The target is an Rrf2 family transcriptional regulator from Bacillota.

Target sequence: MKLSSRGHYGLQAMVYLAKSGLEKPIPLRQIANVENIPEQFLEQIFVDLRKSGLVRSVRGAKGGYLLADFPENIVVGDIIRVLEGTDNIVDCIEDKDGNCCDRNEDCSTKIIWEKLKESMASVLDRFSLADLIKDDAESLIDNL

Starting nanobody, numbered sequentially along the chain: EVQLVESGGGLVQAGGSLRLSCVASGITISDDRMAWYRQPPGNERDWVATIYRDYLRYADSVKGRFTVSRDNAKNTLYLQMNSLEPEDTATYYCWDHNNRIWGQGTLVTVSS

Predicted complex (target, then binder):
Amino acid sequence: MKLSSRGHYGLQAMVYLAKSGLEKPIPLRQIANVENIPEQFLEQIFVDLRKSGLVRSVRGAKGGYLLADFPENIVVGDIIRVLEGTDNIVDCIEDKDGNCCDRNEDCSTKIIWEKLKESMASVLDRFSLADLIKDDAESLIDNL
Amino acid sequence: EVQLVESGGGLVQAGGSLRLSCVASGITISDDRMAWYRQPPGNERDWVATIYRDYLRYADSVKGRFTVSRDNAKNTLYLQMNSLEPEDTATYYCWDHNNRIWGQGTLVTVSS
């Protein structure tokens, strides 16, 4: 699995939203400036975050974005899957719906890549935004 | 039909204990990310505890007093609540993150 700038920036922006308080909408420009993310790129990211229900928008002069759920209910894996989409790790052997090595064959290396995907998902699905905004790095490491 | 049903709530004196159950039907919760929330009268729903495999997290207000656990054979999530305080009075809900469903809630009342 490959984490793109899109996944990285999206997670960064979501953590900022969680840290900034949950009552006032935050303008996208503010997020972009504070997190040092190109505004146009962040705009594209937030389209997908809003469509997936991870953020909501508020219109108007005091508008912007808010988290759409409790920070404890917004899981890191949910964010990453929305922003990274369905990327195959191996072009030929991929997630078994690919056809490079295929034709019903049992590609022995596929088992390794599937286990790697599961391990990555297990880590990403363990932590919520609430976990990431706590100032307690030792607790995060202990729970890996 | 997929549903979560909480039980075990009731009236208890401060300092007492209760164990809540959340029984799942129509789904298997054994590997799901599950949580307990509570809604005090007239207030918003607050997070209480989360369980995902061996990962356990608790709200600071309940840490050391509450324990979340699961019995996969019974397809049931538990919340053991010890040393109850009047501030623990709320309707308690279970949440299945993987299926995005809430239970209907069970009322816990802690008298002083």
């Amino acid at each position: 699995m490959k984490l793109s700038s899109r996944g990285h920036y999206g997670l960064q922006a979501m953590v900022y939203l969680a840290k900034s308080g949950l009552e006032k909408p935050i303008p996208l420009r503010q997020i972009a400036n504070v997190e040092n993310i190109p505004e146009q790129f962040l705009e594209q990211i937030f389209v997908d975050l809003r469509k997936s229900g991870l953020v909501r928008s508020v219109r108007g002069a005091k508008g912007g974005y808010l988290l759409a759920d409790f920070p404890e209910n917004i899981v890191v894996g949910d964010i990453i899957r929305v922003l990274e989409g369905t990327d195959n790790i191996v072009d030929c052997i991929e997630d078994k719906d690919g056809n490079c090595c295929d034709r019903n064959e049992d590609c022995s290396t596929k088992i390794i890549w599937e286990k790697l995907k599961e391990s990555m998902a297990s880590v990403l699905d363990r932590f919520s935004l609430a976990d990431l905004i706590k100032d307690d790095a030792e607790s995060l490491i202990d729970n890996l | 039909e997929v549903q979560l049903v909480e039980s075990g709530g009731g009236l208890v004196q401060a300092g007492g204990s209760l164990r809540l159950s959340c029984v799942a039907s129509g789904i298997t919760i054994s590997d799901d990310r599950m949580a307990w929330y509570r809604q005090p009268p007239g207030n918003e729903r607050d997070w209480v505890a989360t369980i995902y495999r061996d990962y356990l997290r608790y709200a600071d207000s309940v840490k050391g007093r509450f324990t979340v656990s699961r019995d996969n054979a019974k397809n049931t999530l538990y919340l053991q609540m010890n040393s109850l305080e009047p501030e623990d009075t709320a309707t308690y809900y279970c949440w299945d993150h993987n299926n995005r469903i809430w239970g209907q809630g069970t009322l816990v009342t802690v008298s002083s």

All structures and binding outcomes here are computed predictions, with no measured affinities behind them.

The first mutant, D54W in the nanobody's CDR2, is predicted to bind far worse than the starting design, our initial reference. D54 forms a salt bridge with the target's R126, whereas the tryptophan mutant cannot be placed on the target with confidence. The substitution removes a negative charge and adds a bulky ring, so either could be responsible.

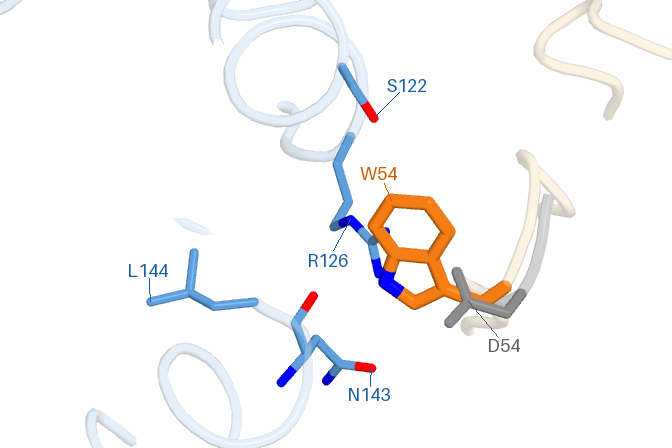
D54W overlaid on the reference pose near target S122, R126 and N143, with the old side chain gray, the new one orange and target residues blue. Only one of the repeated predictions is pictured each time, with dashes for its possible hydrogen bonds; some don't hold up in repeat predictions, and the text doesn't count them.

R100A, in CDR3, is predicted to destabilize the complex severely. The reference arginine pairs with D78 on a target helix. Alanine has neither the reach nor the charge to do that, and no reliable binding mode emerges, which suggests that this ion pair helps anchor the loop.

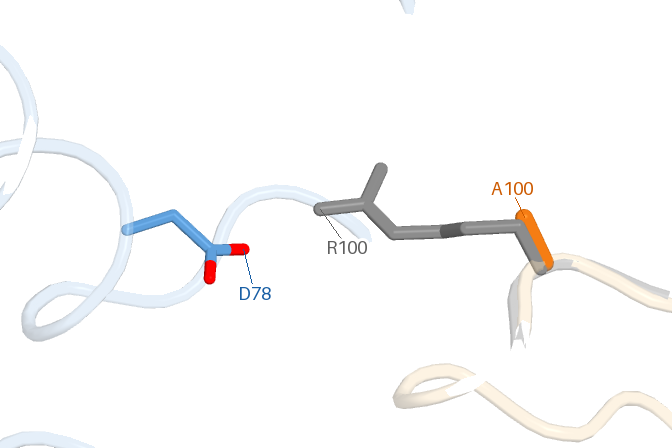
R100A overlaid on the reference pose, with target D78.

With R57Y in CDR2, predicted affinity is much lower. R57 makes a salt bridge with target D131, although it also sits near the like charge of target K134. Tyrosine would remove both the attraction and the repulsion, and the model finds no convincing pose for it. The attraction seems to matter more.

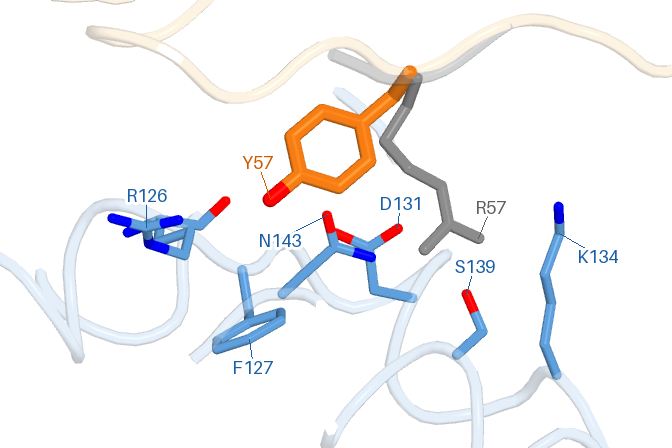
R57Y overlaid on the reference pose, with target residues including D131, K134 and N143.

Y52L, also in CDR2, is expected to hurt binding. The tyrosine lies against target S122, D125 and R126, while leucine keeps D125 and R126 but loses S122. Its neighbors adjust: nanobody Y55 gives up target F127 and gains hydrogen bonds to N143 and the R126 backbone, and nanobody R57 settles against N143. These gains apparently cannot replace the broad surface of the ring.

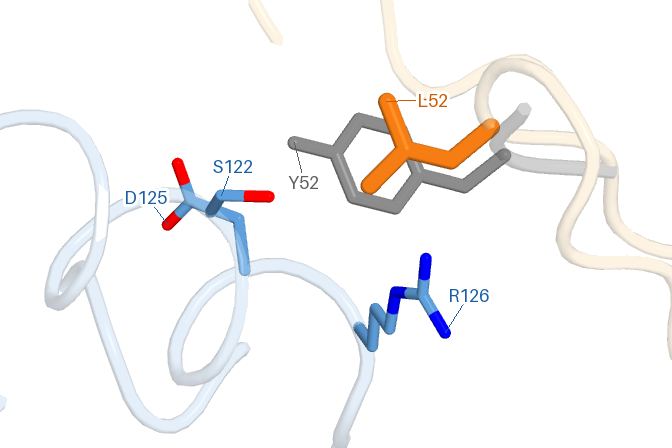
Y52L beside target S122, D125 and R126.

The CDR2 substitution Y55K is predicted to diminish binding sharply. Y55 rests against target R126, F127 and N143 and hydrogen-bonds to D131. Lysine could in principle pair with D131, but the mutant has no dependable pose. It probably suffers from losing the flat ring, and perhaps from bringing a positive charge close to R126.

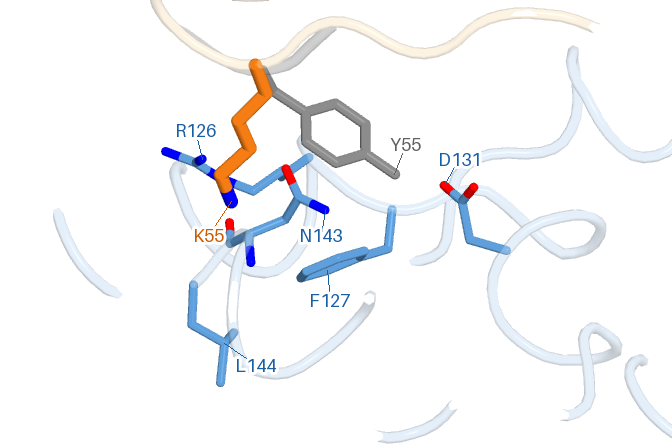
Y55K overlaid on the reference pose, with target residues including R126, F127, D131 and N143.

In CDR3, H97Y is predicted to bind much worse. H97 touches target V75 and hydrogen-bonds to D78, combining a compact ring with a polar nitrogen. Tyrosine is longer and holds its polar group elsewhere, so it may be unable to serve both partners. The mutant's placement is too uncertain to check this.

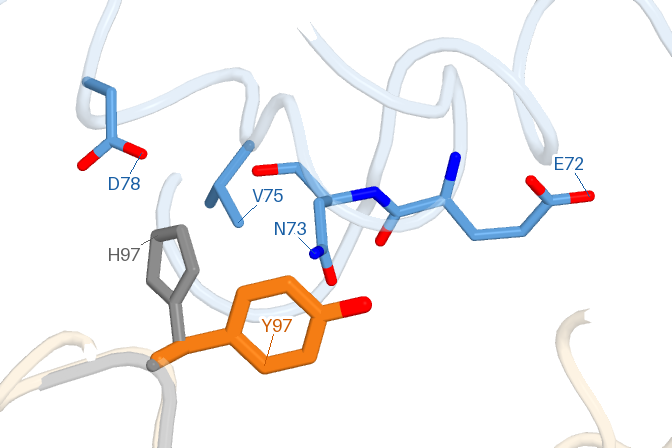
H97Y overlaid on the reference pose, with target E72, N73, V75 and D78.

Y55F lowers predicted affinity, though less drastically than lysine at this position. Phenylalanine still lies against target R126 and N143, but the hydrogen bond to D131 goes with the hydroxyl, and the F127 contact disappears too. The ring seems sufficient to hold the pose, with the hydroxyl improving the fit.

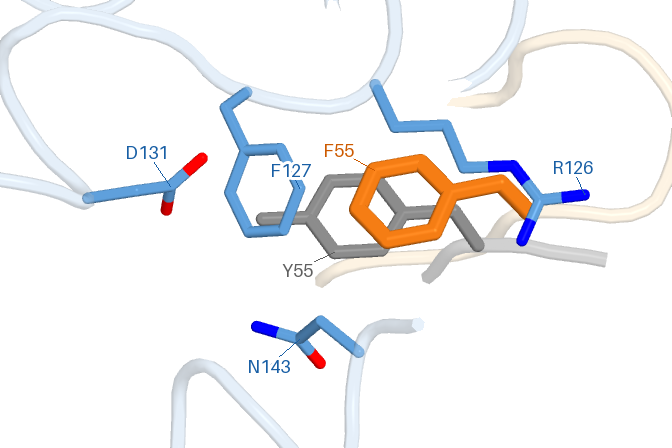
Y55F with target R126, F127, D131 and N143.

For R33T in CDR1, the prediction is a strongly destabilized complex. R33 runs past target V75 and hydrogen-bonds to the backbone of D125 and R126, linking separate stretches of the target chain. Threonine is probably too short to span that distance, and the mutant has no well-defined position on the target.

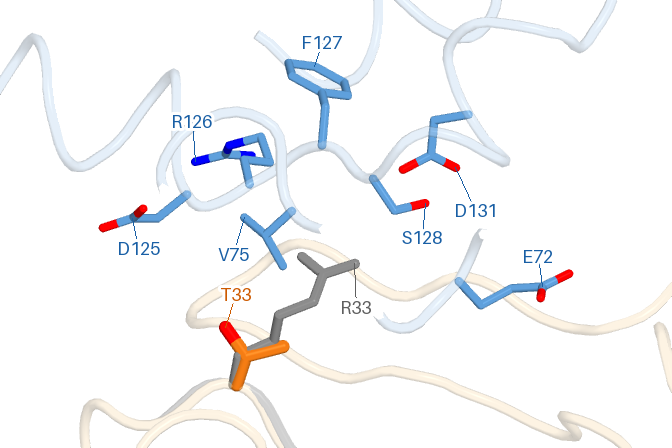
R33T overlaid on the reference pose, with target residues including E72, V75, D125 and R126.

D54I is expected to hurt binding badly. Isoleucine cannot reproduce the aspartate's salt bridge with target R126, and the model fails to settle on a pose. Since isoleucine is much smaller than tryptophan, bulk alone looks an unlikely explanation for the sensitivity of this position. None of the substitutions so far is kept.

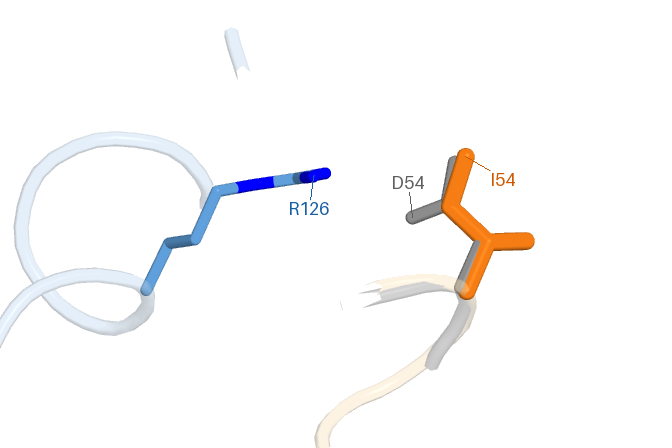
D54I overlaid on the reference pose, with target R126.

N98R, in CDR3, is predicted to boost binding and becomes the new reference. Neither the asparagine nor the arginine makes a persistent contact with the target. The differences appear elsewhere: nanobody R33 gains a salt bridge with target E72, nanobody T50 hydrogen-bonds to the same glutamate, and nanobody H97 reaches the backbone of target N73. A shift in the loop or a general attraction to this acidic surface could be involved, but the contacts do not reveal how.

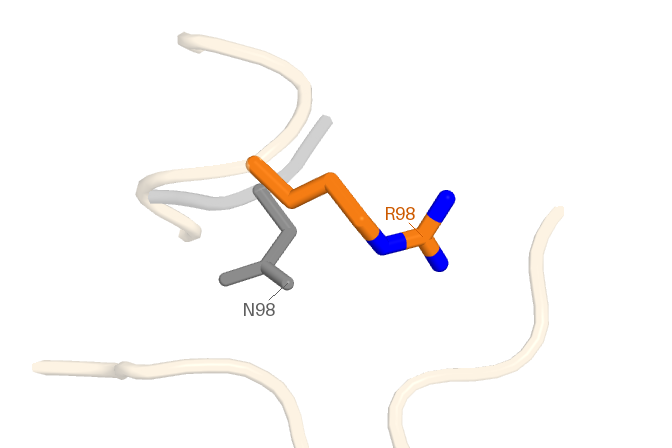
N98R, with no target residue close enough to be drawn.

On this N98R background, Y55I is predicted to bind far worse. The tyrosine's ring and hydroxyl serve the patch around target R126, N143 and D131, whereas isoleucine yields no trustworthy binding mode. Taken with the milder effect of phenylalanine, this suggests that the site needs a flat aromatic surface and that hydrophobicity alone is insufficient.

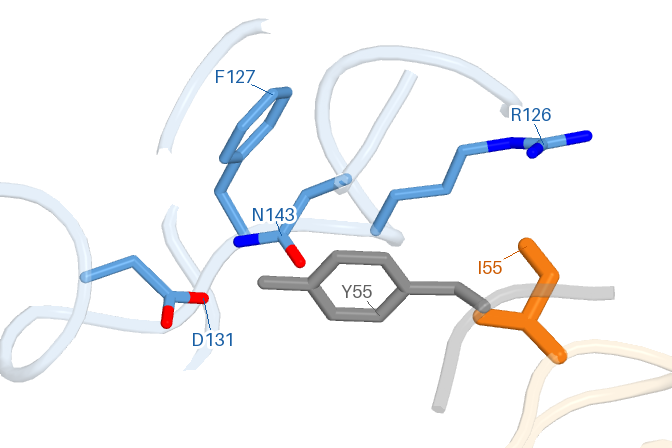
Y55I with target R126, F127, D131 and N143.

Predicted affinity falls steeply with D54N. Asparagine has nearly the size and shape of aspartate and can still form hydrogen bonds, but it cannot make the salt bridge with target R126. The pose again becomes uncertain. This is the clearest evidence that the negative charge itself matters, since losing it is what all three substitutions here share.

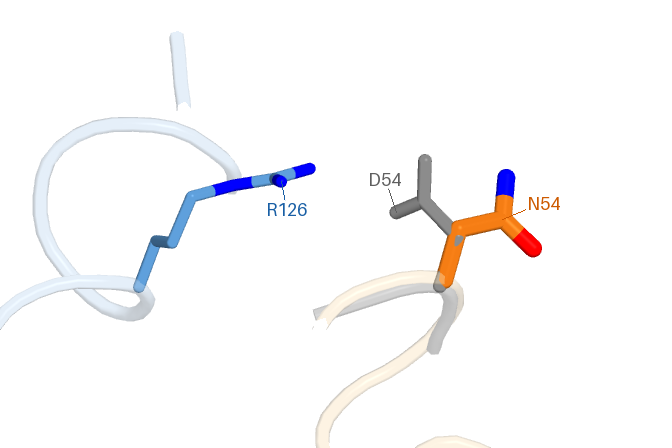
D54N overlaid on the reference pose, with target R126.

Y52G is predicted to destabilize the complex greatly. In the current reference, Y52 covers target D125 and R126. Glycine removes that surface and may also loosen CDR2, and no credible pose is found. Leucine retained those contacts and was penalized less, so side-chain coverage of this helix appears important.

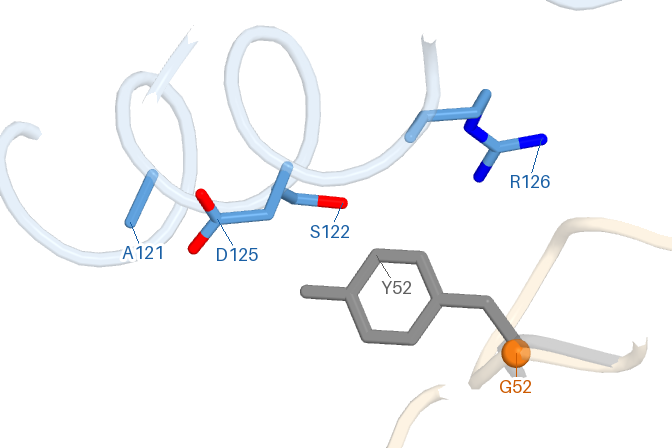
Y52G overlaid on the reference pose, with target A121, S122, D125 and R126.

H97T is also expected to do substantial harm. The histidine now hydrogen-bonds to target D78 and the N73 backbone while leaning on V75. Threonine loses those hydrogen bonds and only grazes V75. With both a larger and a smaller polar residue faring poorly, histidine's particular reach and geometry seem to suit this spot.

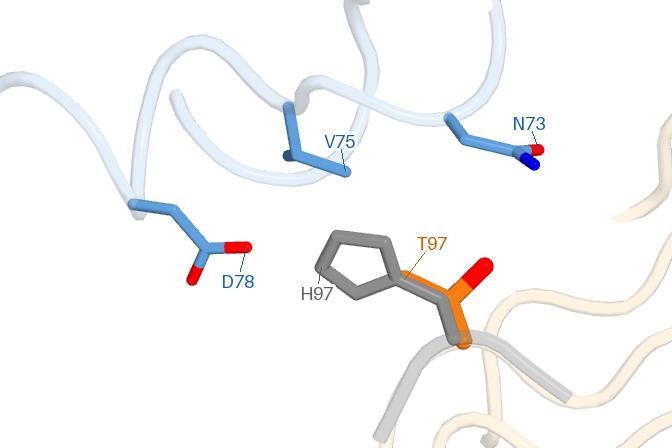
H97T with target N73, V75 and D78.

R57K is predicted to stabilize the complex, so it joins N98R in the reference. Arginine paired with target D131 while sitting close to K134. Lysine keeps the D131 salt bridge, nestles against that residue, adds a salt bridge with target E72 and no longer crowds K134. Some hydrogen bonds disappear: nanobody Y55 to target D131, nanobody W95 to target N73, and nanobody H97 to the N73 backbone. Better placement of the positive charge plausibly outweighs these losses.

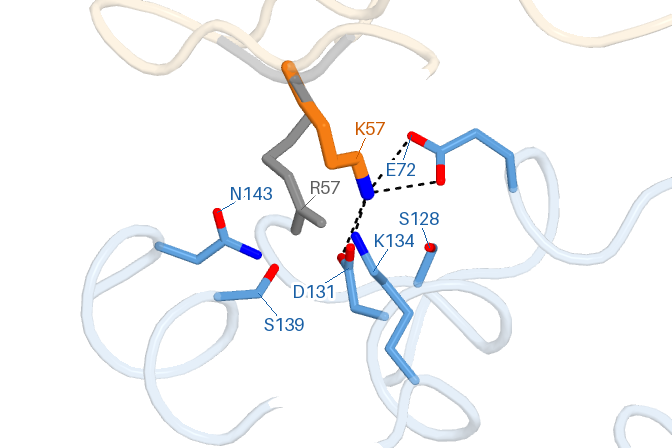
R57K with target residues including E72, D131 and K134.

Against this double mutant, R53D in CDR2 is predicted to bind worse. R53 hydrogen-bonds to target S122. Aspartate trades that for a salt bridge with target R126, and nanobody W95 regains its hydrogen bond to N73. The contacts alone do not explain the decline. One possibility is that D53 competes with and repels its neighbor D54, which already pairs with R126.

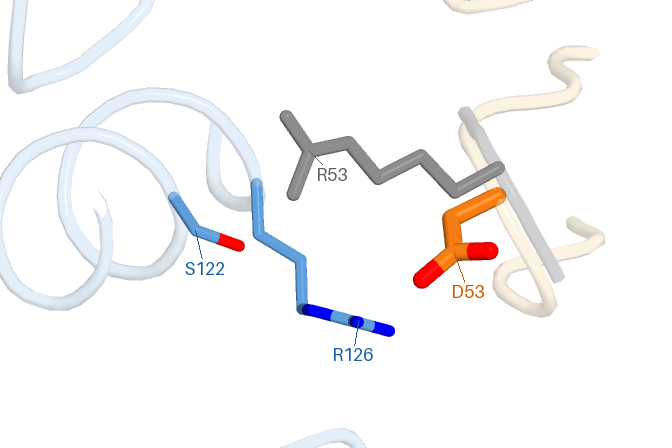
R53D with target S122 and R126.

W95E, in CDR3, is predicted to diminish binding markedly. The tryptophan lies against target N73, while the glutamate mutant gives no reliable complex. Losing the large ring probably leaves a gap, and the new negative charge may be unwelcome near target D69.

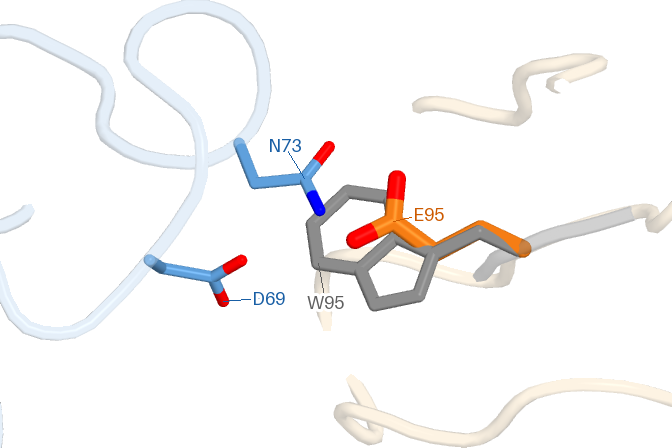
W95E overlaid on the reference pose, with target D69 and N73.

With K57Y, predicted affinity is far lower. Tyrosine cannot make the lysine's salt bridges with target E72 and D131, and its pose is unresolved, just as when it replaced arginine. The position appears to need a positive charge on either background, and the lysine stays.

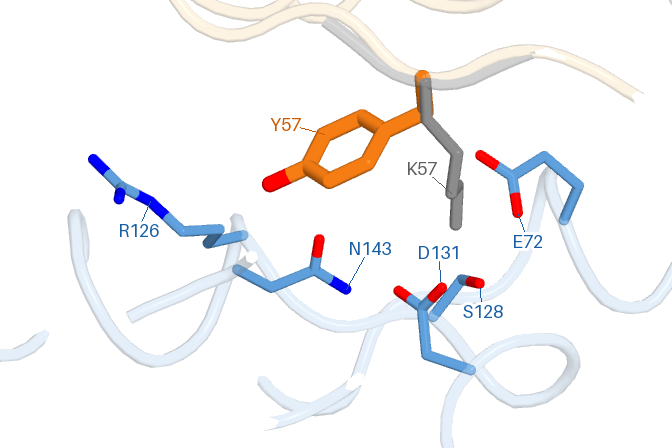
K57Y overlaid on the reference pose, with target residues including E72, D131 and N143.

The best design overall carries R57K and N98R. It is predicted to bind far better than the starting nanobody, although its modelled interface is only moderately confident.

Final sequence: EVQLVESGGGLVQAGGSLRLSCVASGITISDDRMAWYRQPPGNERDWVATIYRDYLKYADSVKGRFTVSRDNAKNTLYLQMNSLEPEDTATYYCWDHRNRIWGQGTLVTVSS

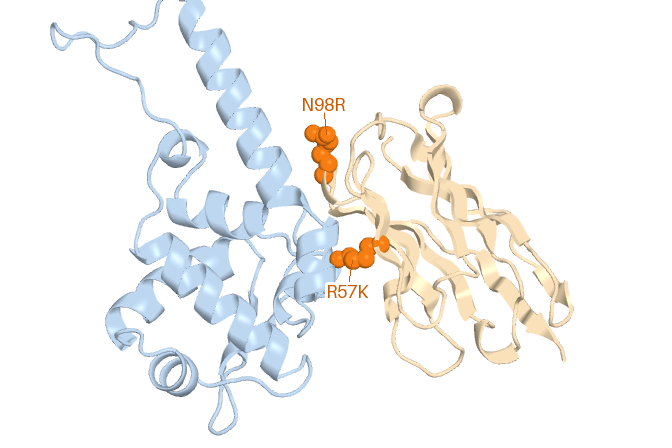
The final complex, with the target pale blue, the nanobody pale orange and the side chains that differ from the start shown as orange spheres.

For this target, the predictions favor a binder with precisely placed charges. That means an acid at nanobody position 54 for target R126, and positive side chains at 57 for target E72 and D131 and at 100 for target D78. Lysine does best among the residues tried at 57. R33 supplies the reach to connect target E72, V75 and the backbone of D125 and R126. Arginine is also preferred over aspartate at 53 and over asparagine at 98, where its benefit seems indirect.

Around those charges, the predictions favor rings: nanobody Y52 over target D125 and R126, Y55 against R126 and N143, H97 at V75 and D78, and W95 against N73. The nanobody's framework residues Y37, R45, W47 and W102 add contacts with the target's F70, E72 and N73, but their importance is untested.

The changes to avoid, on these predictions, are neutralizing the salt-bridging residues, shortening R33, replacing the rings with small, aliphatic or charged side chains, enlarging H97 and adding another acid beside D54. Even a new salt bridge can accompany lower predicted affinity, so each charge has to suit its neighbors on both sides of the interface.